Reshaping a nanobody against a cystatin domain-containing protein

The target is a cystatin domain-containing protein, modelled with this sequence: MAGGWNLKEISSKLPEDVEKGFKEVTQHLVGASYEPVLYAGSQVVAGFNYMIICKQILSDKDATEHLVKLVINVFNEKWSIVDIDEIV

The starting nanobody, numbered sequentially rather than by an antibody scheme, is: QVQLVESGGGVVQAGGSLRLSCAASGSTDSINRMAWYRQAPGNVRRLVAAILTDNGAINYEDSVRGRFTISRDNAENTVSLQMNSLKPEDTAIYYCNVLIIERPPRAVSKSWGQGTQVTVSS

All structures and outcomes here come from computational predictions, scored where the proteins meet, and none was measured.

Round 1 makes four swaps in the nanobody: Asn32Gln, Leu52Met, Gly56Tyr and Arg106Gln. Asn32 hydrogen-bonds to target Ser80 and Ile81, Leu52 rests on target Asn73 and Val82, Gly56 grazes target Phe75, and Arg106 lies along target His28 to Val30. The set is predicted to weaken binding greatly. No reliable pose emerges, so the damage cannot be traced to one swap.

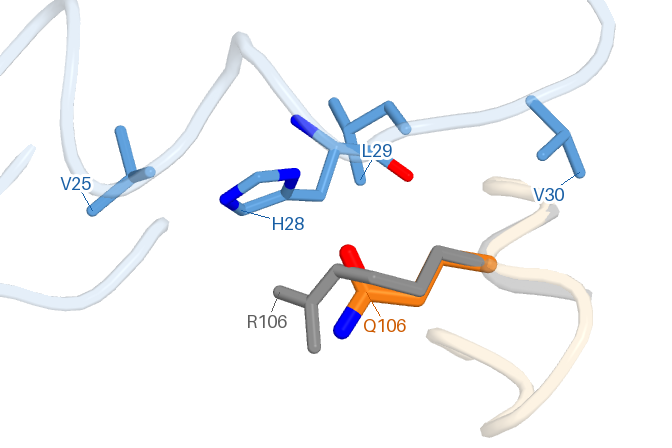
Arg106Gln, with the old side chain in gray, the new in orange, and target His28, Leu29 and Val30 in blue. Here and below, any dashes link polar atoms that lie close in one sampled model; some don't hold up in repeat predictions, and the text doesn't count them.

Round 2 tries Arg33Met, Asn59Leu and Arg106Asn. Arg33 forms a salt bridge with target Asp83 and hydrogen-bonds to the neighboring Val82 backbone, while Asn59 contacts target Val45 and Asn49. By the score, the variant is far inferior. Its placement is uncertain, but methionine cannot replace arginine's charge, which may contribute.

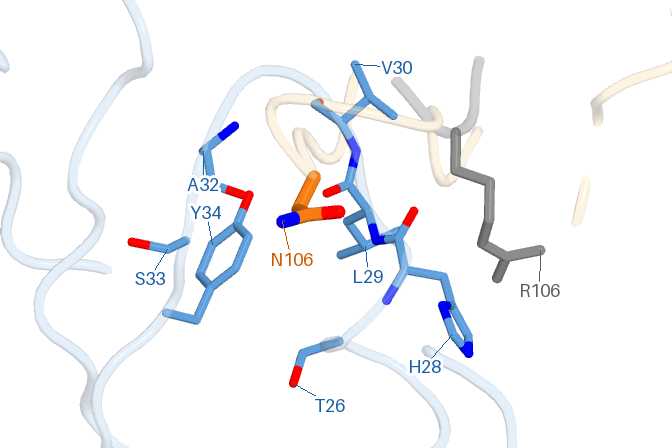
Arg106Asn, laid onto the earlier pose, near target His28, Leu29 and Val30.

Round 3 combines Asn59Phe with Pro104Arg, Arg106Ile and Val108Pro in CDR3, the third binding loop. Pro104 has no lasting contact, and Val108 leans on target Leu29. The combination is predicted to strengthen binding and becomes the working design, the base for later swaps. Phe59 spreads across target Val45, Asn49, Asn73 and Val82, Pro108 meets target Ile84, and Arg104 and Ile106 only skim the target. The added packing may outweigh several lost hydrogen bonds.

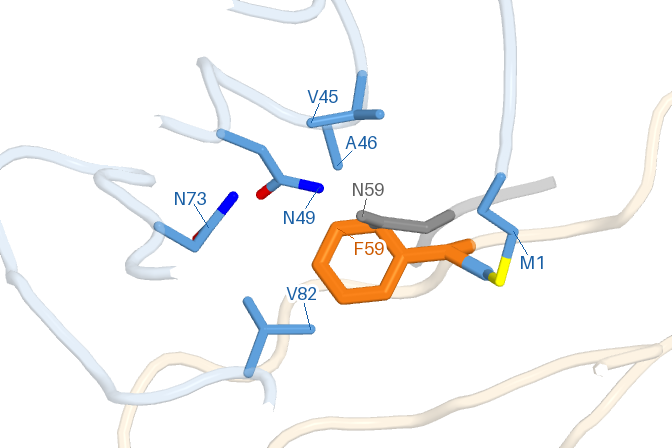
Asn59Phe among target Val45, Ala46, Asn49, Asn73 and Val82.

Round 4 brings Leu52Phe, Asp54Thr and Ala107Leu. Leu52 sits against target Asn73 and Val82, Asp54 touches target Lys78 and hydrogen-bonds to target Ser80, and Ala107 brushes the target around Gly31. Together they are predicted to diminish binding sharply. The complex cannot be modelled with confidence, perhaps because the larger side chains crowd the interface.

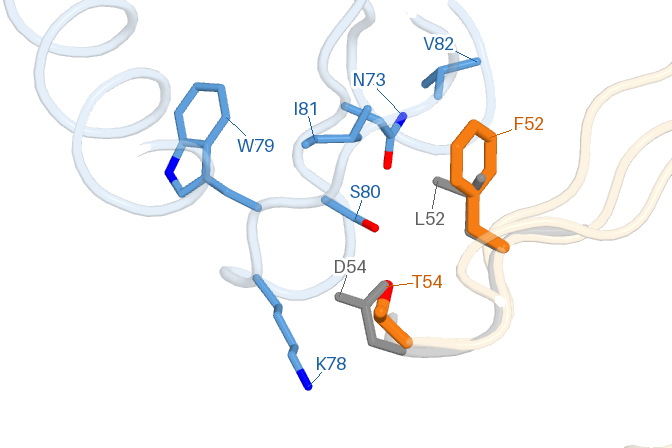
Leu52Phe and Asp54Thr, laid onto the earlier pose, beside target Asn73, Lys78, Ser80 and Val82.

In round 5, the swaps are Leu52Tyr, Pro105Asn and Lys110Tyr. Pro105 lightly touches target Val30 and Gly31, while Lys110 forms salt bridges with target Asp83 and Asp85. The result is far inferior by the score, with no dependable pose. Removing the charge between two aspartates is one plausible cause, and another aromatic ring at nanobody position 52 is a second.

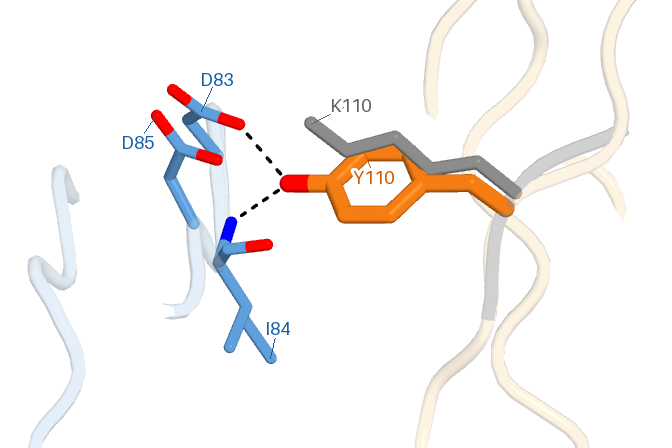
Lys110Tyr beside target Asp83, Ile84 and Asp85.

Round 6 tests Ile58Met, Leu99Met, Glu102Lys and Pro105Leu. All four old residues make only glancing contacts: Ile58 with target Ala46, Leu99 with target Ile81 to Asp83, and the others around target Val30. Binding is predicted to weaken substantially. Met99 presses on target Asp83 and nanobody Arg103 gains a backbone hydrogen bond, but nanobody Ile101 leaves target Leu29. That lost hydrophobic contact may be part of the cost.

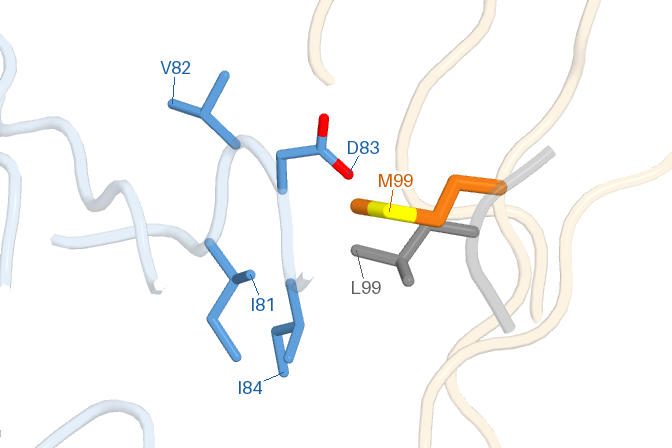
Leu99Met next to target Ile81, Val82, Asp83 and Ile84.

Round 7 introduces Thr53Ile, Arg103Lys and Ile106Pro. Thr53 makes no consistent contact, and the other two graze target Val30. This variant is superior by the score and becomes the working design. The new residues add no contacts themselves, but nanobody Pro105 now settles on target Val30 and Gly31, and nanobody Ala107 on that glycine, while Asp54 and Phe59 each lose a contact with the target. Proline restricts the backbone, so it may hold its neighbors in a suitable shape.

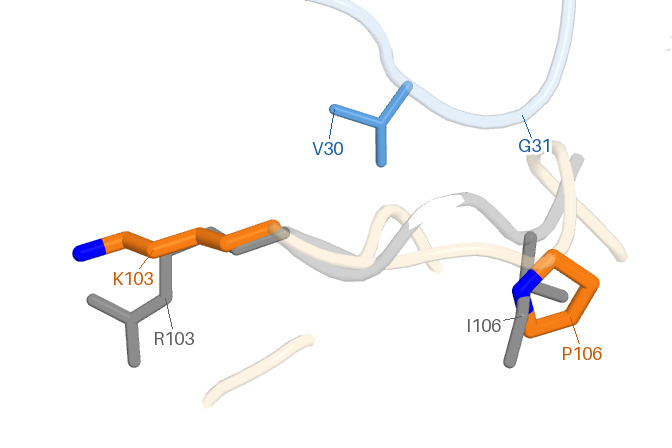
Ile106Pro and Arg103Lys near target Val30 and Gly31.

Round 8 applies Asn32Leu, Arg33Leu and Arg104Gly. Asn32 and Arg104 touch the target only lightly, whereas Arg33 holds target Val82 and Asp83. These swaps are predicted to diminish binding greatly. The nanobody adopts a different pose, with Leu32 on target Ile10 and Leu33 near target Leu67, suggesting that the original polar pair helps set its orientation.

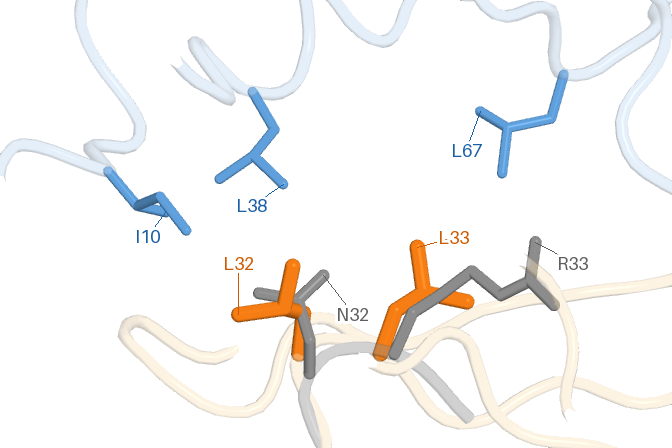
Asn32Leu and Arg33Leu, with the old binder laid onto the new pose, near target Ile10, Leu38 and Leu67.

Round 9 consists of Asp54Ser, Ile101Val and Pro106Phe. Asp54 now skims target Lys78 and Ser80, Ile101 spans target Leu29 and Ile81, and Pro106 grazes target Val30 and Gly31. The variant is inferior by the score. Ser54 gains a hydrogen bond to target Ser80, but the shorter Val101 keeps only target Leu29, and nanobody Pro105 and Ala107 lose their packing. This fits a shaping role for Pro106.

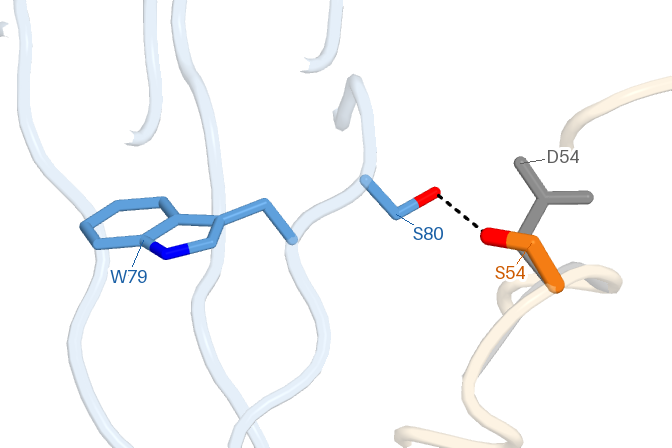
Asp54Ser beside target Trp79 and Ser80.

Round 10 makes Asp54Gly, Phe59Asn and Ser109Tyr. Asp54 is loosely engaged, Phe59 covers target Val45, Ala46, Asn73 and Val82, and Ser109 has no stable target partner. The trio is predicted to boost binding and is carried forward as the working design. Asn59 recovers its hydrogen bond to target Asn49, Tyr109 makes no steady contact, and nanobody Leu52 and Asn55 close in on target Ser80. Glycine may let their loop approach more closely. Phe59 is evidently dispensable here, despite its broad packing.

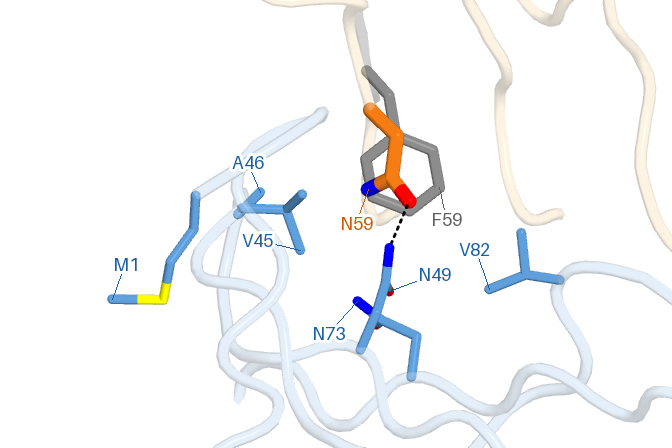
Phe59Asn among target Val45, Ala46, Asn49, Asn73 and Val82.

Round 11 tries Asn32Asp, Leu99Met and Pro106Thr. Asn32 hydrogen-bonds to the backbone of target Ile81, Leu99 now rests on that same residue, and Pro106 borders target Gly31. Binding is predicted to weaken. Met99 adds contact with target Asp83, but Asp32 loses the hydrogen bond and nanobody Ala107 its packing. Aspartate lacks asparagine's amide donor, which could explain the missing bond.

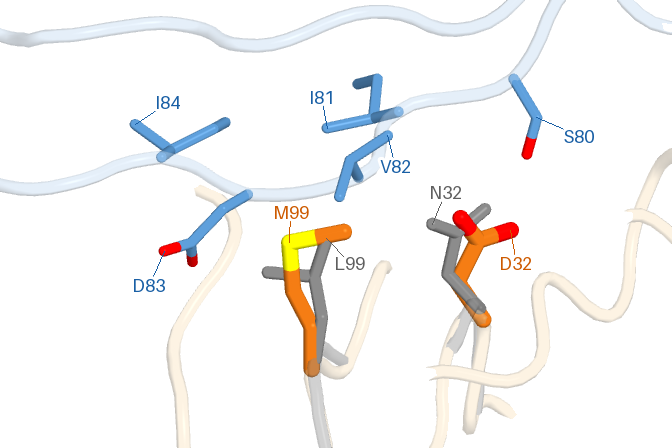
Leu99Met and Asn32Asp along target Ser80 to Ile84.

Round 12 combines Leu99Glu, Pro106Ala and Pro108Glu. Leu99 lies on target Ile81, and Pro108 against target Leu29 and Ile84. By the score, this design is far inferior. Glu99 and Ala106 gain hydrogen bonds to the target backbone, but Glu99 sits close to negatively charged target Asp83, and nanobody Arg33 loses its salt bridge and hydrogen bond. Repulsion between like charges probably outweighs the gains.

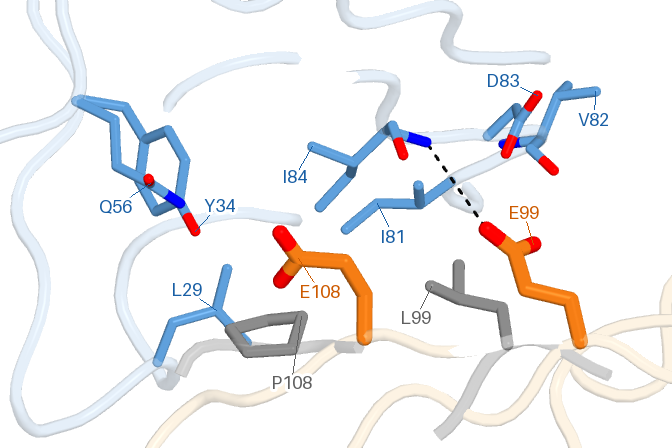
Leu99Glu and Pro108Glu near target Leu29, Ile81, Asp83 and Ile84.

Round 13 introduces Asn59Gln, Pro106Asn and Lys110His. Asn59 contacts target Val45 and Asn49, while Lys110 pairs with target Asp83 and Asp85 and hydrogen-bonds to the backbone between them. The set is predicted to diminish binding markedly. Gln59 preserves the old contacts, but His110 manages only a hydrogen bond to target Asp83, and nanobody Leu99 slips off target Ile81. Histidine, shorter and mostly neutral, seems a poor substitute for lysine here.

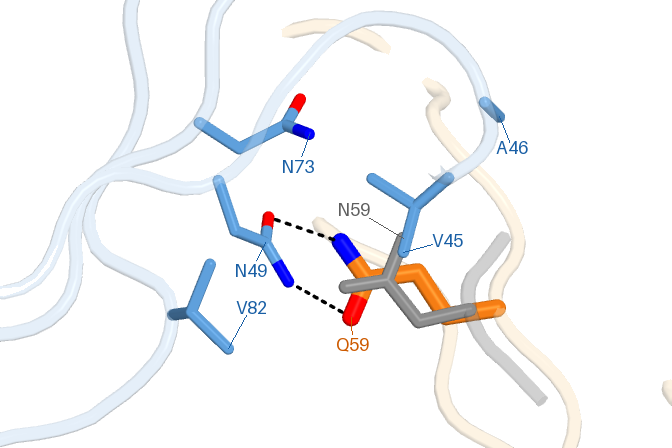
Asn59Gln beside target Val45, Ala46 and Asn49.

In round 14, Arg104Pro and Pro106Arg restore two starting residues at positions grazing target Val30, and Lys110Met replaces the partner of the target's aspartates. Binding is predicted to weaken greatly, and no trustworthy pose results. Methionine resembles lysine in size but has no charge, so lost salt bridges are again a suspect, although the loop swaps could also contribute.

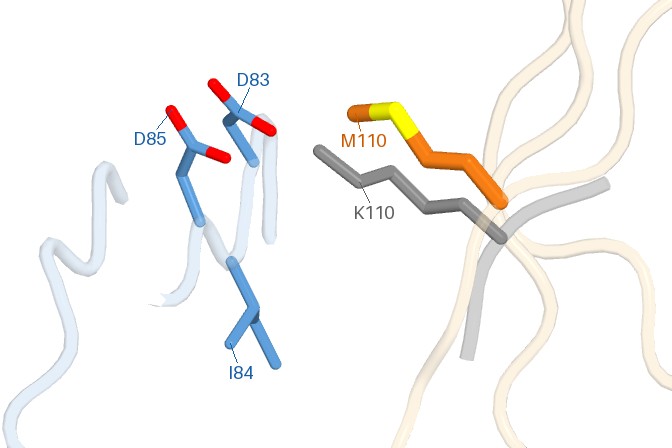
Lys110Met next to target Asp83, Ile84 and Asp85.

Round 15 tests Asn32Ser, Leu99Val and Pro105Ile. Asn32 and Leu99 both engage target Ile81, and Pro105 sits on target Val30. The outcome is far inferior by the score. All three new residues make only faint contact, and nanobody Arg33 loses its polar bonds, although nanobody Lys103 gains backbone hydrogen bonds to target Val30 and Gly31. Serine and valine may simply be too short to hold the target strand.

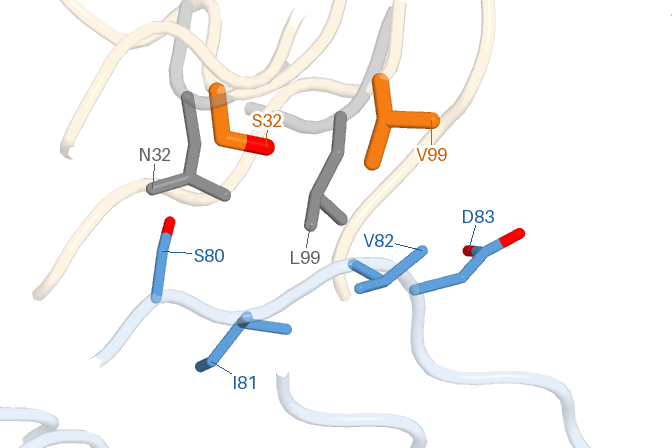
Leu99Val and Asn32Ser along target Ser80 to Asp83.

Round 16 applies Leu99Ile, Pro108Gln and Lys110Arg, replacing residues that line the target strand from Ile81 to Asp85. They are predicted to diminish binding steeply. Gln108 adds hydrogen bonds to target Ile84 and Asp85, but Ile99 loses target Ile81, and Arg110 pairs only with target Asp85. Nanobody Arg33 also lets go, leaving target Asp83 without either salt bridge. Geometry appears to matter here even when charge is conserved.

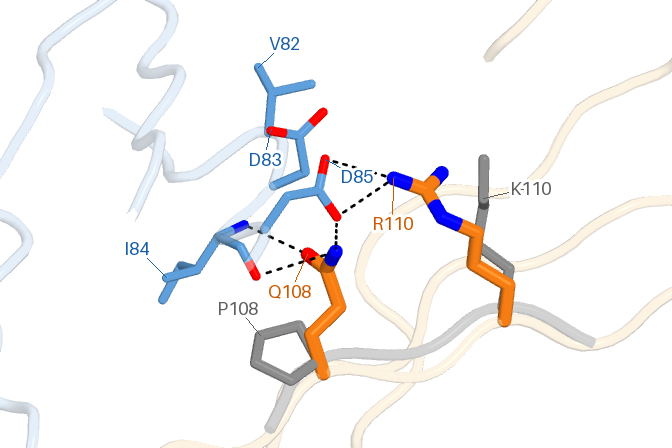
Pro108Gln and Lys110Arg, with the old binder laid onto the new pose, along target Val82 to Asp85.

Round 17 brings Arg33Tyr, Leu52Val and Asn55Arg. Arg33 pairs with target Asp83, Leu52 covers target Asn73, Ser80 and Val82, and Asn55 hydrogen-bonds to target Asn73 and the target's Lys78 backbone. The variant is far inferior by the score and cannot be placed reliably. A lost salt bridge, reduced packing and a positive charge near target Lys78 are all possible causes.

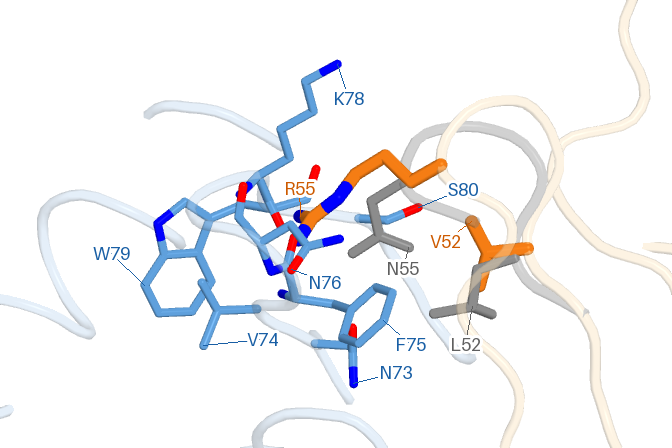
Asn55Arg and Leu52Val, laid onto the earlier pose, near target Asn73, Phe75, Lys78 and Ser80.

Round 18 makes Lys103Arg, Arg104Pro and Ala107Pro. Lys103 and Arg104 brush target Val30, and Ala107 rests on target Gly31. These swaps are predicted to weaken binding greatly. Yet Pro104 fits against target Val30, Pro107 keeps alanine's contact, and nothing is visibly lost. The contacts do not explain this result.

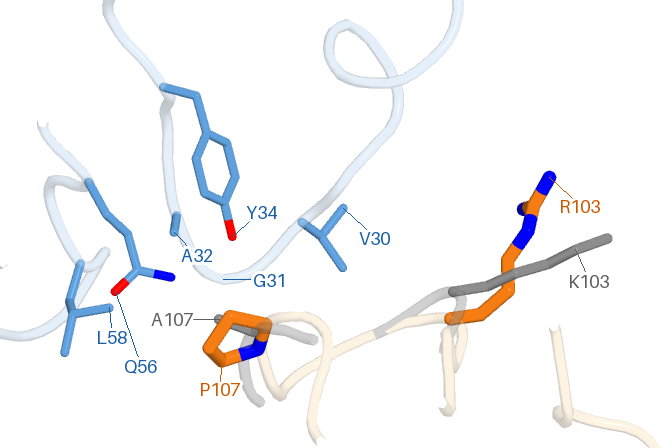
Ala107Pro and Lys103Arg near target Val30, Gly31 and Ala32.

Round 19 combines Asn55Thr, Ile58Val and Lys110Tyr. Asn55 bonds to target Asn73 and Lys78, Ile58 skims target Ala46, and Lys110 bridges target Asp83 and Asp85. By the score, the variant is far inferior, and its pose is unresolved. Disturbing two separate sets of polar contacts is a likely reason.

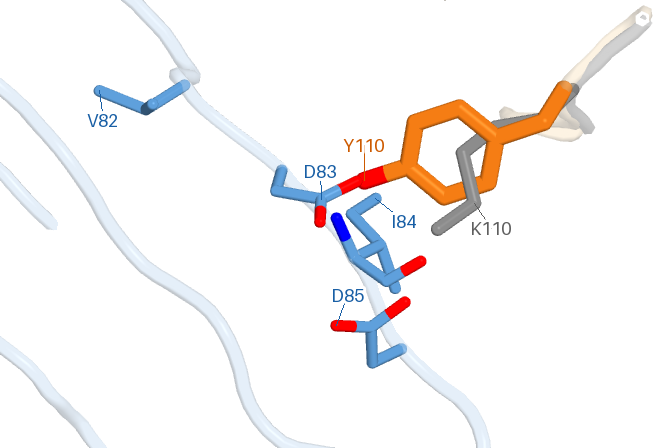
Lys110Tyr, laid onto the earlier pose, beside target Asp83, Ile84 and Asp85.

The best design overall is the working design from round 10, which has a confidently predicted interface and is far superior to the start by the score. It carries Thr53Ile, Asp54Gly, Arg103Lys, Pro104Arg, Arg106Pro, Val108Pro and Ser109Tyr, with position 59 back at asparagine.

Its sequence is: QVQLVESGGGVVQAGGSLRLSCAASGSTDSINRMAWYRQAPGNVRRLVAAILIGNGAINYEDSVRGRFTISRDNAENTVSLQMNSLKPEDTAIYYCNVLIIEKRPPAPYKSWGQGTQVTVSS

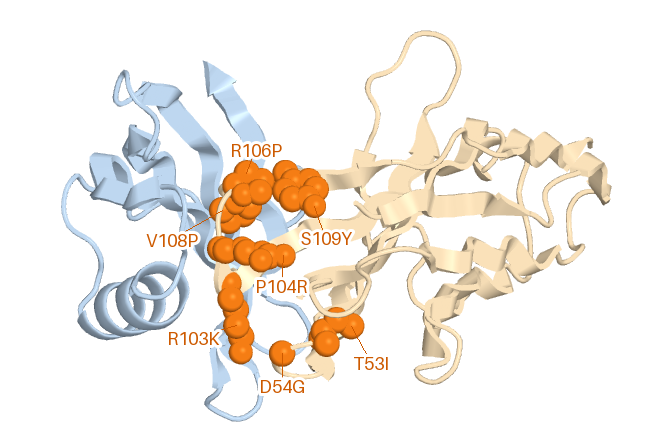
The whole final complex, with the target in pale blue, the binder in pale orange, and side chains that differ from the start as orange spheres.

For this target, the predictions favor a binder that grips the strand from Ser80 to Asp85. Nanobody Arg33 and Lys110 supply positive charges for its aspartates and hydrogen bonds to its backbone, and nanobody Asn32 adds a neutral amide for another backbone bond. Nanobody Leu52 and Leu99 provide medium-sized hydrophobic packing, while nanobody Asn55 and Asn59 offer amides to target Asn73 and Asn49. Every variant that alters Asn32, Arg33, Leu52, Asn55, Leu99 or Lys110 in the nanobody is inferior by the score, though the swaps always come in groups and none is tested alone.

At the target's Leu29 to Gly31 loop, the predictions favor compact nonpolar contacts from nanobody Ile101, Pro105, Ala107 and Pro108, probably shaped by Pro106. A small residue at nanobody position 54 also appears helpful. They disfavor removing either anchoring charge, putting an acidic residue beside target Asp83, or resizing the two leucines. Extra hydrogen bonds do not rescue variants that disturb these anchors, and the predicted gains come from adjusting the surrounding loops while leaving the anchors in place.